# Side-chain changes in a nanobody against a DUF2622 protein

The target is a DUF2622 domain-containing protein from Enterobacterales, possibly a single domain of it.

Target sequence: MARSTFTVRVQLHEADWAQYEKLHAKMEESGYARQVTAESGTTYFLPDGEFSIRSSRQEGEIADEVITIANGVKDNACAVVTKSAGRAIRGLRKA

Starting nanobody and first baseline, numbered sequentially along the chain: QVQLQESGGGLVQAGGSLRLSCAASGSVDSIRPTGWYRQAPGKQRELLASILYDGLTYYADSVKDRFTISRDNAKNTVYLQINSLKPEDTAVYYCNSFIRLRSGTSDEYWGQGTQVTVSS

The two are predicted to dock like this:
Amino acid sequence: MARSTFTVRVQLHEADWAQYEKLHAKMEESGYARQVTAESGTTYFLPDGEFSIRSSRQEGEIADEVITIANGVKDNACAVVTKSAGRAIRGLRKA
Amino acid sequence: QVQLQESGGGLVQAGGSLRLSCAASGSVDSIRPTGWYRQAPGKQRELLASILYDGLTYYADSVKDRFTISRDNAKNTVYLQINSLKPEDTAVYYCNSFIRLRSGTSDEYWGQGTQVTVSS
């Protein structure tokens, strides 16, 4: 199956920094990256709660996994999973 | 080479049970998040259950209370116990896992699938 790039946005409502750090760690354990490499070859950190993954799964399958991870950190999380046709980077911190 | 292989499928009468296995082999350091999926002919693939590295589990509403996912890290194997089977559970069952290799690199793998056929 061909892989696509997905951009994942998770919001933890009323969460502190420690809870976002926990989210980031658990997402990374599941294959979701906090960094992306631009066409220039420079790698950037994504904003808090945002992730990238290459996968042959569908958006809904990824969303079900992601919301499970996020709700394990803090109740009532929400997520959006987008199959990316392309991405542009502006203003992000270099890795 | 790393391989992910399902087993345990077969023909079973309605009301019966099967235990599916998803085993990783090759230069595997650890088997991480693993999900079980199924696809019937002409239908979209659906996620049934998943188990995360820390043991947290997810179950789709359609199989909640009938299916149980578990993992044996020593054997790099994930299991799906499927009980109270119905004809509508007939499908090819697949596993997908995020596998950490001994090189330290991690990647996504699919198995080739195992057929489950439930007769009435």

All structures and binding outcomes here are computed, and none is measured.

## L52I and E108S

Q: The binder's L52, in CDR2, rests against target I69. Its E108, in CDR3, forms a salt bridge with target R57 and hydrogen bonds with R3, S55 and S56. Are L52I and E108S predicted to undermine what the baseline does well?

A: Yes, they undermine it, and the variant has no reliable modelled position. Serine is short and uncharged, so losing the salt bridge is a plausible cause, though isoleucine's different branching may also matter.

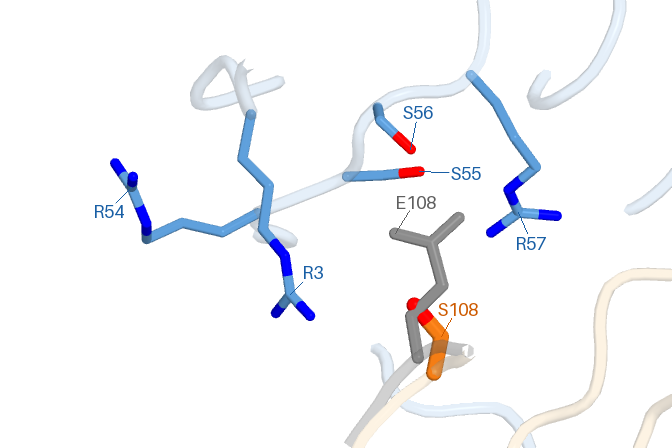
E108S near target R3, S55, S56 and R57, with the variant laid onto the baseline's pose, the old side chain gray, the new one orange and target residues blue. These views use one predicted model apiece and draw its polar contacts as dashes; the discussion ignores those that don't recur across predictions.

## T57P and E108S

Q: The binder's T57, in CDR2, only grazes target T68, while E108 pairs with target R57. Do T57P and E108S improve the computed fit?

A: No, predicted binding worsens, with no dependable pose. E108S is common to both variants so far, which casts suspicion on it, but proline could also strain the CDR2 backbone.

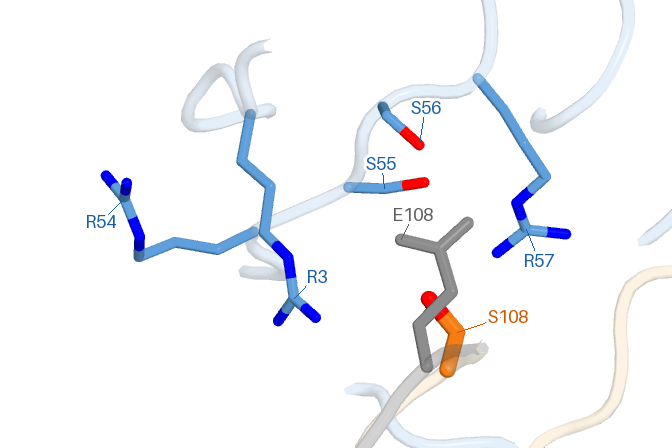
E108S overlaid on the baseline's pose, beside target R3, S55, S56 and R57.

## P33Y and L52F

Q: The binder's P33, in CDR1, lies against target E29 and S30, and L52 meets I69 on another helical stretch. Is any binding penalty predicted from P33Y and L52F?

A: None; the prediction is a bonus, and this variant becomes the baseline. Y33 touches target S30 and E65 and hydrogen-bonds to E65. F52 stays against I69, while binder Y37 loses touch with target E61. The new hydrogen bond and the broader nonpolar surface could each contribute.

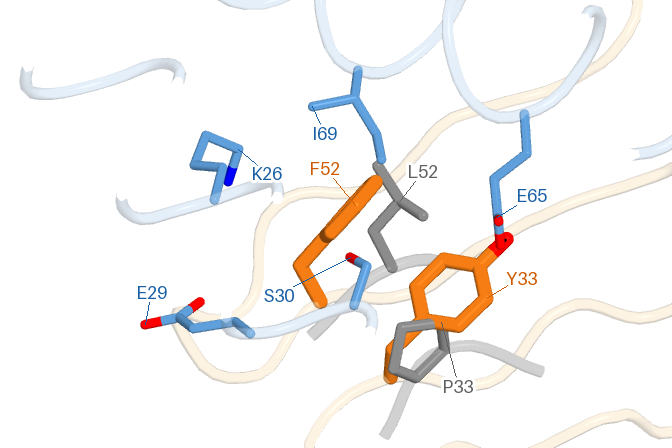
P33Y and L52F with target K26, E29, S30, E65 and I69.

## D107Y and E108W

Q: In CDR3, the binder's D107 and E108 form salt bridges with the target's loop residues R3 and R57, respectively. Do D107Y and E108W make the modelled binder stickier?

A: No, it is predicted to be far less sticky, and its placement is uncertain. Bulky, neutral rings probably make poor substitutes for negative charges facing arginines.

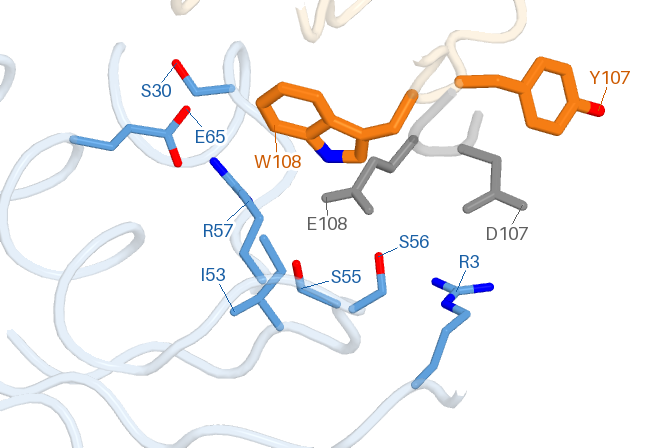
D107Y and E108W near target R3, S55, S56 and R57.

## F52L and D107G

Q: The binder's F52 sits against target I69, and D107 pairs with target R3. Are F52L and D107G expected to undermine the baseline's strengths?

A: Yes, predicted binding suffers, and no trustworthy pose emerges. Leucine offers less surface than phenylalanine, and glycine gives up the charge while loosening the loop. Either could be responsible.

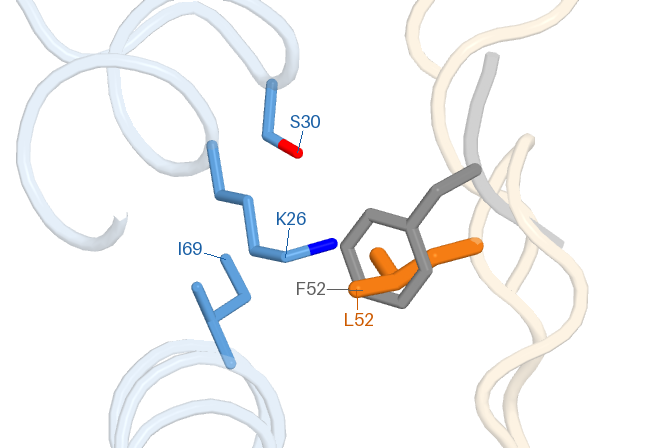
F52L with target K26, S30 and I69.

## F98Y and S103G

Q: In CDR3, the binder's F98 covers target E29, S30 and G31, where a helix gives way to a loop. Binder S103 has no lasting contact with the target. Do F98Y and S103G improve modelled complementarity?

A: Yes, predicted binding improves, and both changes join the baseline. Y98 covers the same residues, and G103 still makes no stable contact. Elsewhere, binder F52 gains contact with target E65, and binder Y37 returns to E61 while losing a hydrogen bond to R57. A subtle repositioning may help, but the contacts do not reveal which change matters.

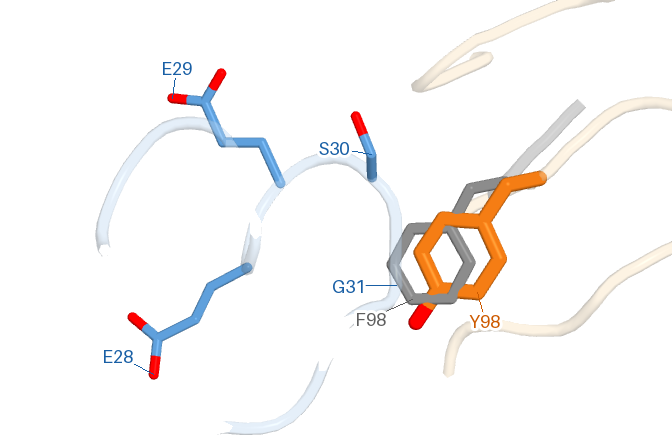
F98Y beside target E28, E29, S30 and G31.

## F52N

Q: The binder's F52 now lies across target E65, T68 and I69, along a helix. Does F52N carry a predicted binding penalty?

A: Yes, a large one, and the variant cannot be placed with confidence. Because this change comes alone, it points directly to position 52. Small, polar asparagine probably cannot cover the nonpolar surface of I69 and T68 as a phenyl ring does.

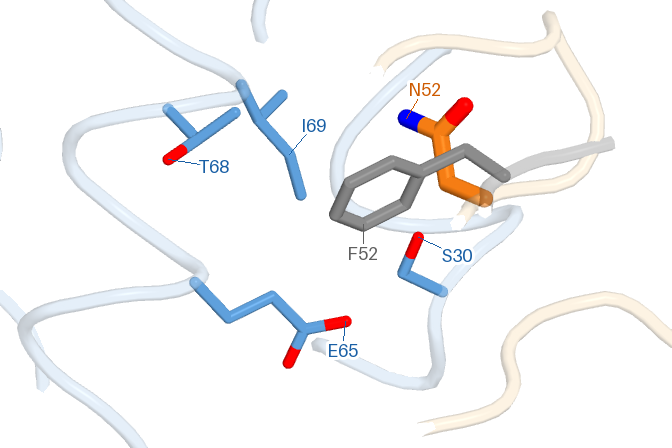
F52N with target S30, E65, T68 and I69.

## L56F and Y98D

Q: The binder's L56, in CDR2, leans on target T68, and Y98 covers target E29, S30 and G31. Are L56F and Y98D expected to make the binder stickier?

A: No, it is much less sticky in the prediction, with no settled pose. Aspartate removes the ring and brings a negative charge toward E29, which may repel it. Crowding by F56 remains another possibility.

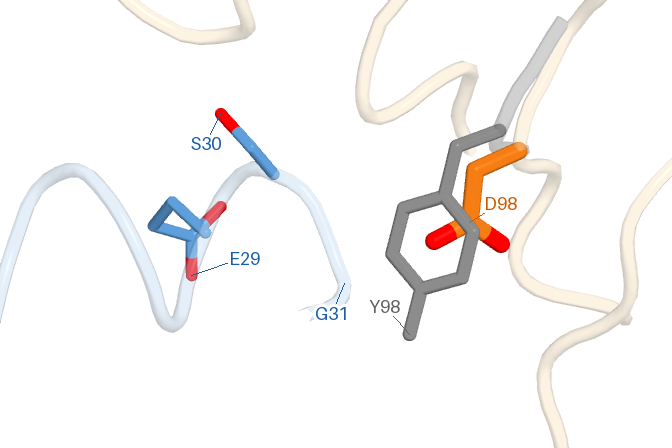
Y98D beside target E29, S30 and G31.

## R32K and D54N

Q: The binder's R32, in CDR1, just brushes target E29, while D54, in CDR2, forms a salt bridge with target K26. Do R32K and D54N undermine the baseline's computed binding?

A: Yes, the prediction is weaker. K32 gains a salt bridge with E29, and binder Y53 settles against the same residue, but N54 keeps only faint contact with K26. The new charge pair apparently fails to make up for the lost one, although neither change is tried alone.

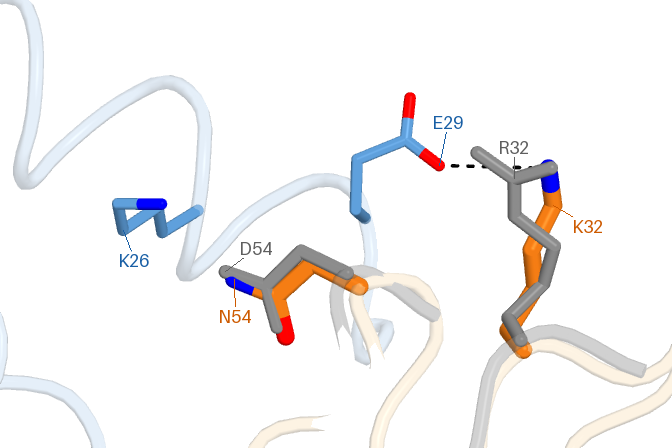
R32K and D54N with target K26 and E29.

## Y33H and Y58V

Q: The binder's Y33 rests on target E65, and Y58, in CDR2, rests on target T68. Do Y33H and Y58V improve complementarity in the model?

A: No, predicted binding is about unchanged, so the baseline stays. H33 touches target S30 and E65 and hydrogen-bonds to E65, while V58 still reaches T68. Binder Y37 regains its hydrogen bond to target R57, but binder F52 loses contact with E65 and binder W110 with M1. These gains and losses may roughly cancel.

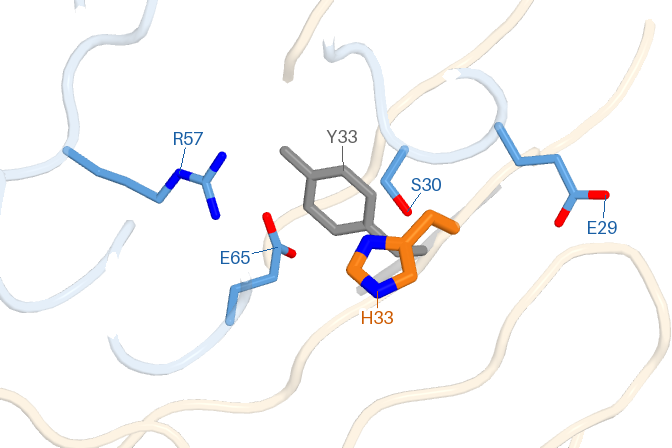
Y33H with target E29, S30, R57 and E65.

## R32Y and N96D

Q: The binder's R32 has only marginal contact with target E29, as does N96, at the base of CDR3, with target R57. Is a binding penalty expected from R32Y and N96D?

A: Yes, a heavy predicted penalty, and no pose is convincing. The old contacts are too slight to explain it. Losing a positive charge near E29 or burying a new negative charge might be costly.

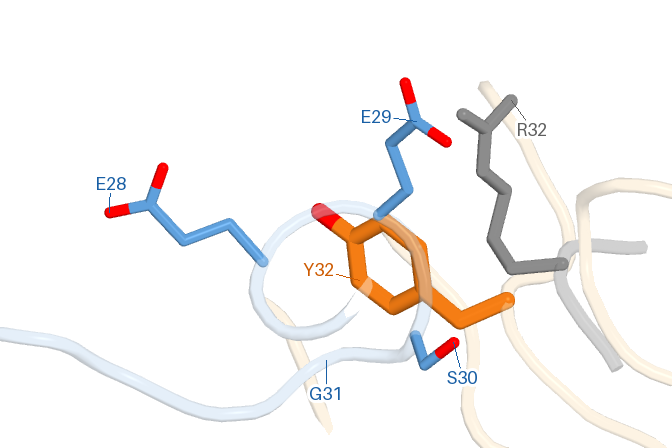
R32Y near target E28, E29, S30 and G31.

## F52Y

Q: The binder's F52 spans target E65, T68 and I69. Does adding a hydroxyl through F52Y make the binder stickier in the prediction?

A: No, it is predicted to be less sticky. Y52 keeps T68 and I69 but loses E65, and binder W110 parts from target M1. The hydroxyl may be hard to accommodate here, so aromatic character alone seems insufficient.

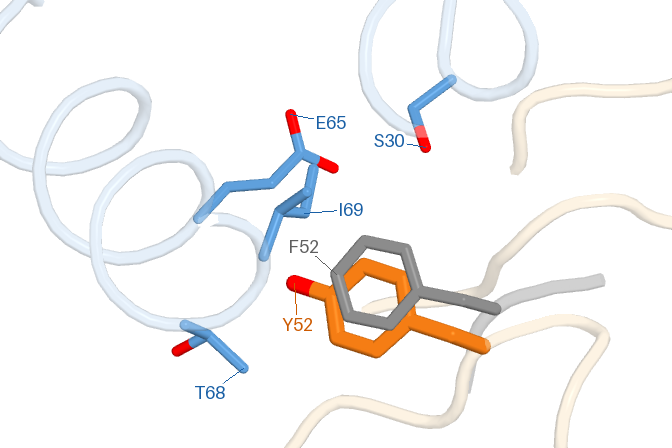
F52Y with target S30, E65, T68 and I69.

## Y53F

Q: The binder's Y53, in CDR2, only skims target E29. Is Y53F predicted to undermine what the baseline does well?

A: No, it keeps pace, and the baseline is retained. F53 meets E29 just as lightly, suggesting that the hydroxyl contributes little here.

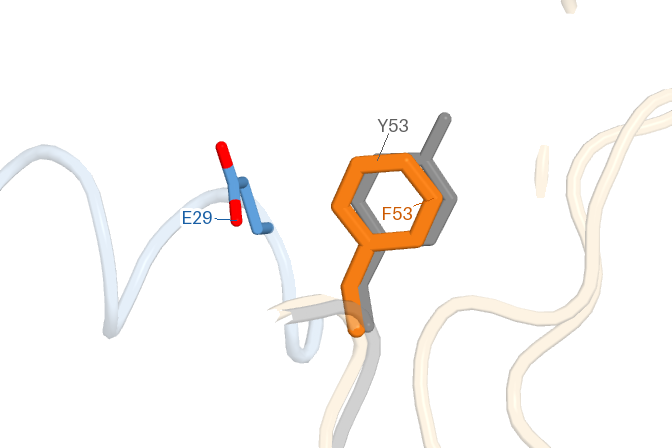
Y53F beside target E29.

## F52G and E108Y

Q: The binder's F52 covers target E65, T68 and I69, while E108 engages target R3, S55, S56 and R57. Do F52G and E108Y improve the computed fit?

A: No, predicted binding worsens sharply, leaving no reliable pose. Glycine removes the side chain facing the helix, and tyrosine cannot form a salt bridge with R57. Both losses probably matter, but their shares are unknown.

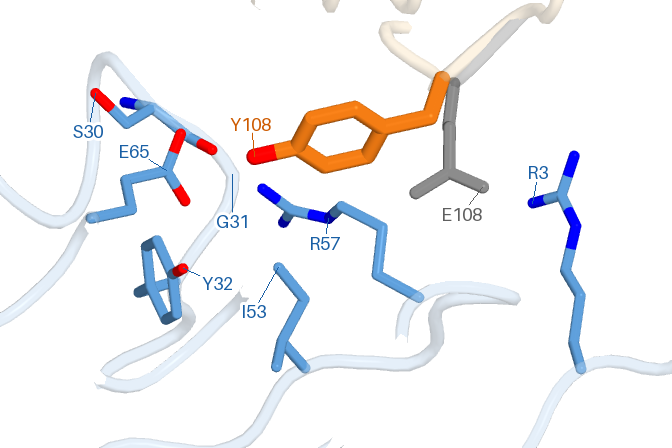
E108Y laid onto the baseline's pose, near target R3, S30, G31, R57 and E65.

## Y33N

Q: The binder's Y33 sets its ring against target E65. Is there any computed binding penalty from Y33N?

A: None; it brings a large predicted bonus and becomes the baseline. N33 touches target S30 and hydrogen-bonds to E65, and binder Y53 gains firmer contact with E29. A compact amide may fit between S30 and E65 more comfortably than a ring. Tyrosine and histidine also make that hydrogen bond in earlier variants, so the bond alone does not explain the gain.

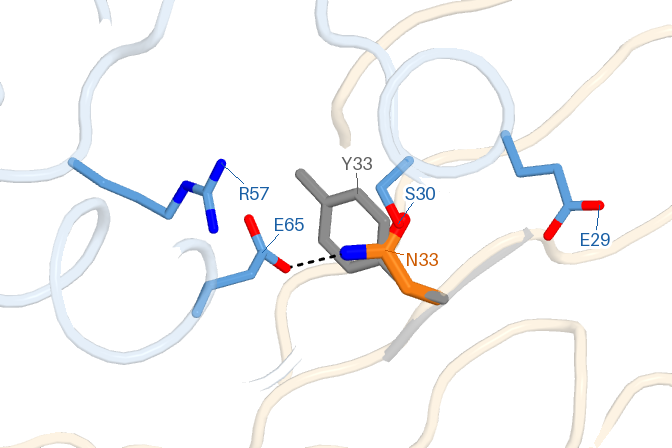
Y33N with target E29, S30, R57 and E65.

## Y58T

Q: The binder's Y58 lies against target D64 and T68. Is Y58T predicted to make the binder stickier?

A: No, it is predicted to be about equally sticky and is not carried forward. T58 hardly reaches T68, and binder L56 loses contact with that residue. Meanwhile, binder R32 gains a hydrogen bond to the backbone of target E29, and N33 gains one to S30. Together with the valine variant, this suggests that position 58 can manage without a ring.

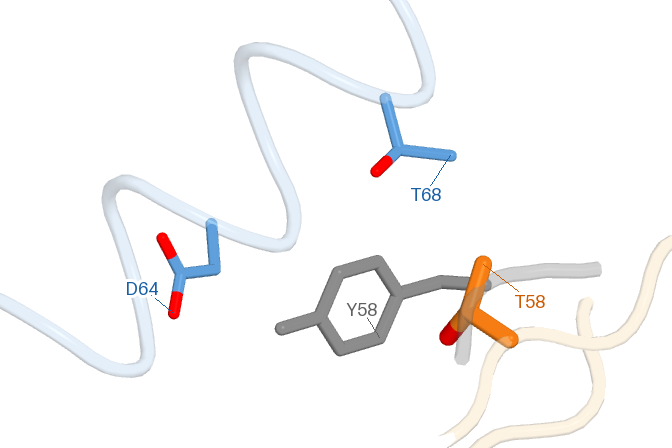
Y58T with target D64 and T68.

## What the predictions favor

The best design overall carries P33N, L52F, F98Y and S103G. Its predicted binding is far better than that of the starting nanobody, and its interface is modelled with confidence.

Final sequence: QVQLQESGGGLVQAGGSLRLSCAASGSVDSIRNTGWYRQAPGKQRELLASIFYDGLTYYADSVKDRFTISRDNAKNTVYLQINSLKPEDTAVYYCNSYIRLRGGTSDEYWGQGTQVTVSS

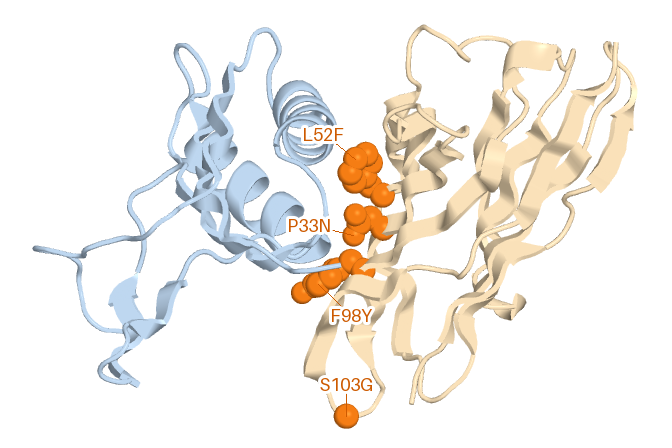
The whole final complex, with the target pale blue, the binder pale orange and side chains that differ from the start as orange spheres.

The clearest predicted preferences are at binder positions 33 and 52. Position 33 favors compact, polar asparagine between target S30 and E65. Position 52 favors phenylalanine across target E65, T68 and I69, with tyrosine worse and asparagine far worse. An aromatic ring also appears to suit position 98, over target E29, S30 and G31.

The predictions favor keeping the binder's acidic side chains opposite the target's basic ones: D54 with K26, D107 with R3, and E108 with R57. Every variant that removes one fares worse, although each also carries another change. The binder's framework completes the interface, with Y37, R45 and L47 meeting target E61, and W110 meeting M1, S56 and R57. These framework positions are never varied.

Binder positions 53 and 58 look tolerant of the substitutions tried. The predictions argue for avoiding a small or polar residue at 52 and, less conclusively, for avoiding an acid at 98, the pairing of R32Y with N96D, and any loss of the charges facing target K26, R3 and R57.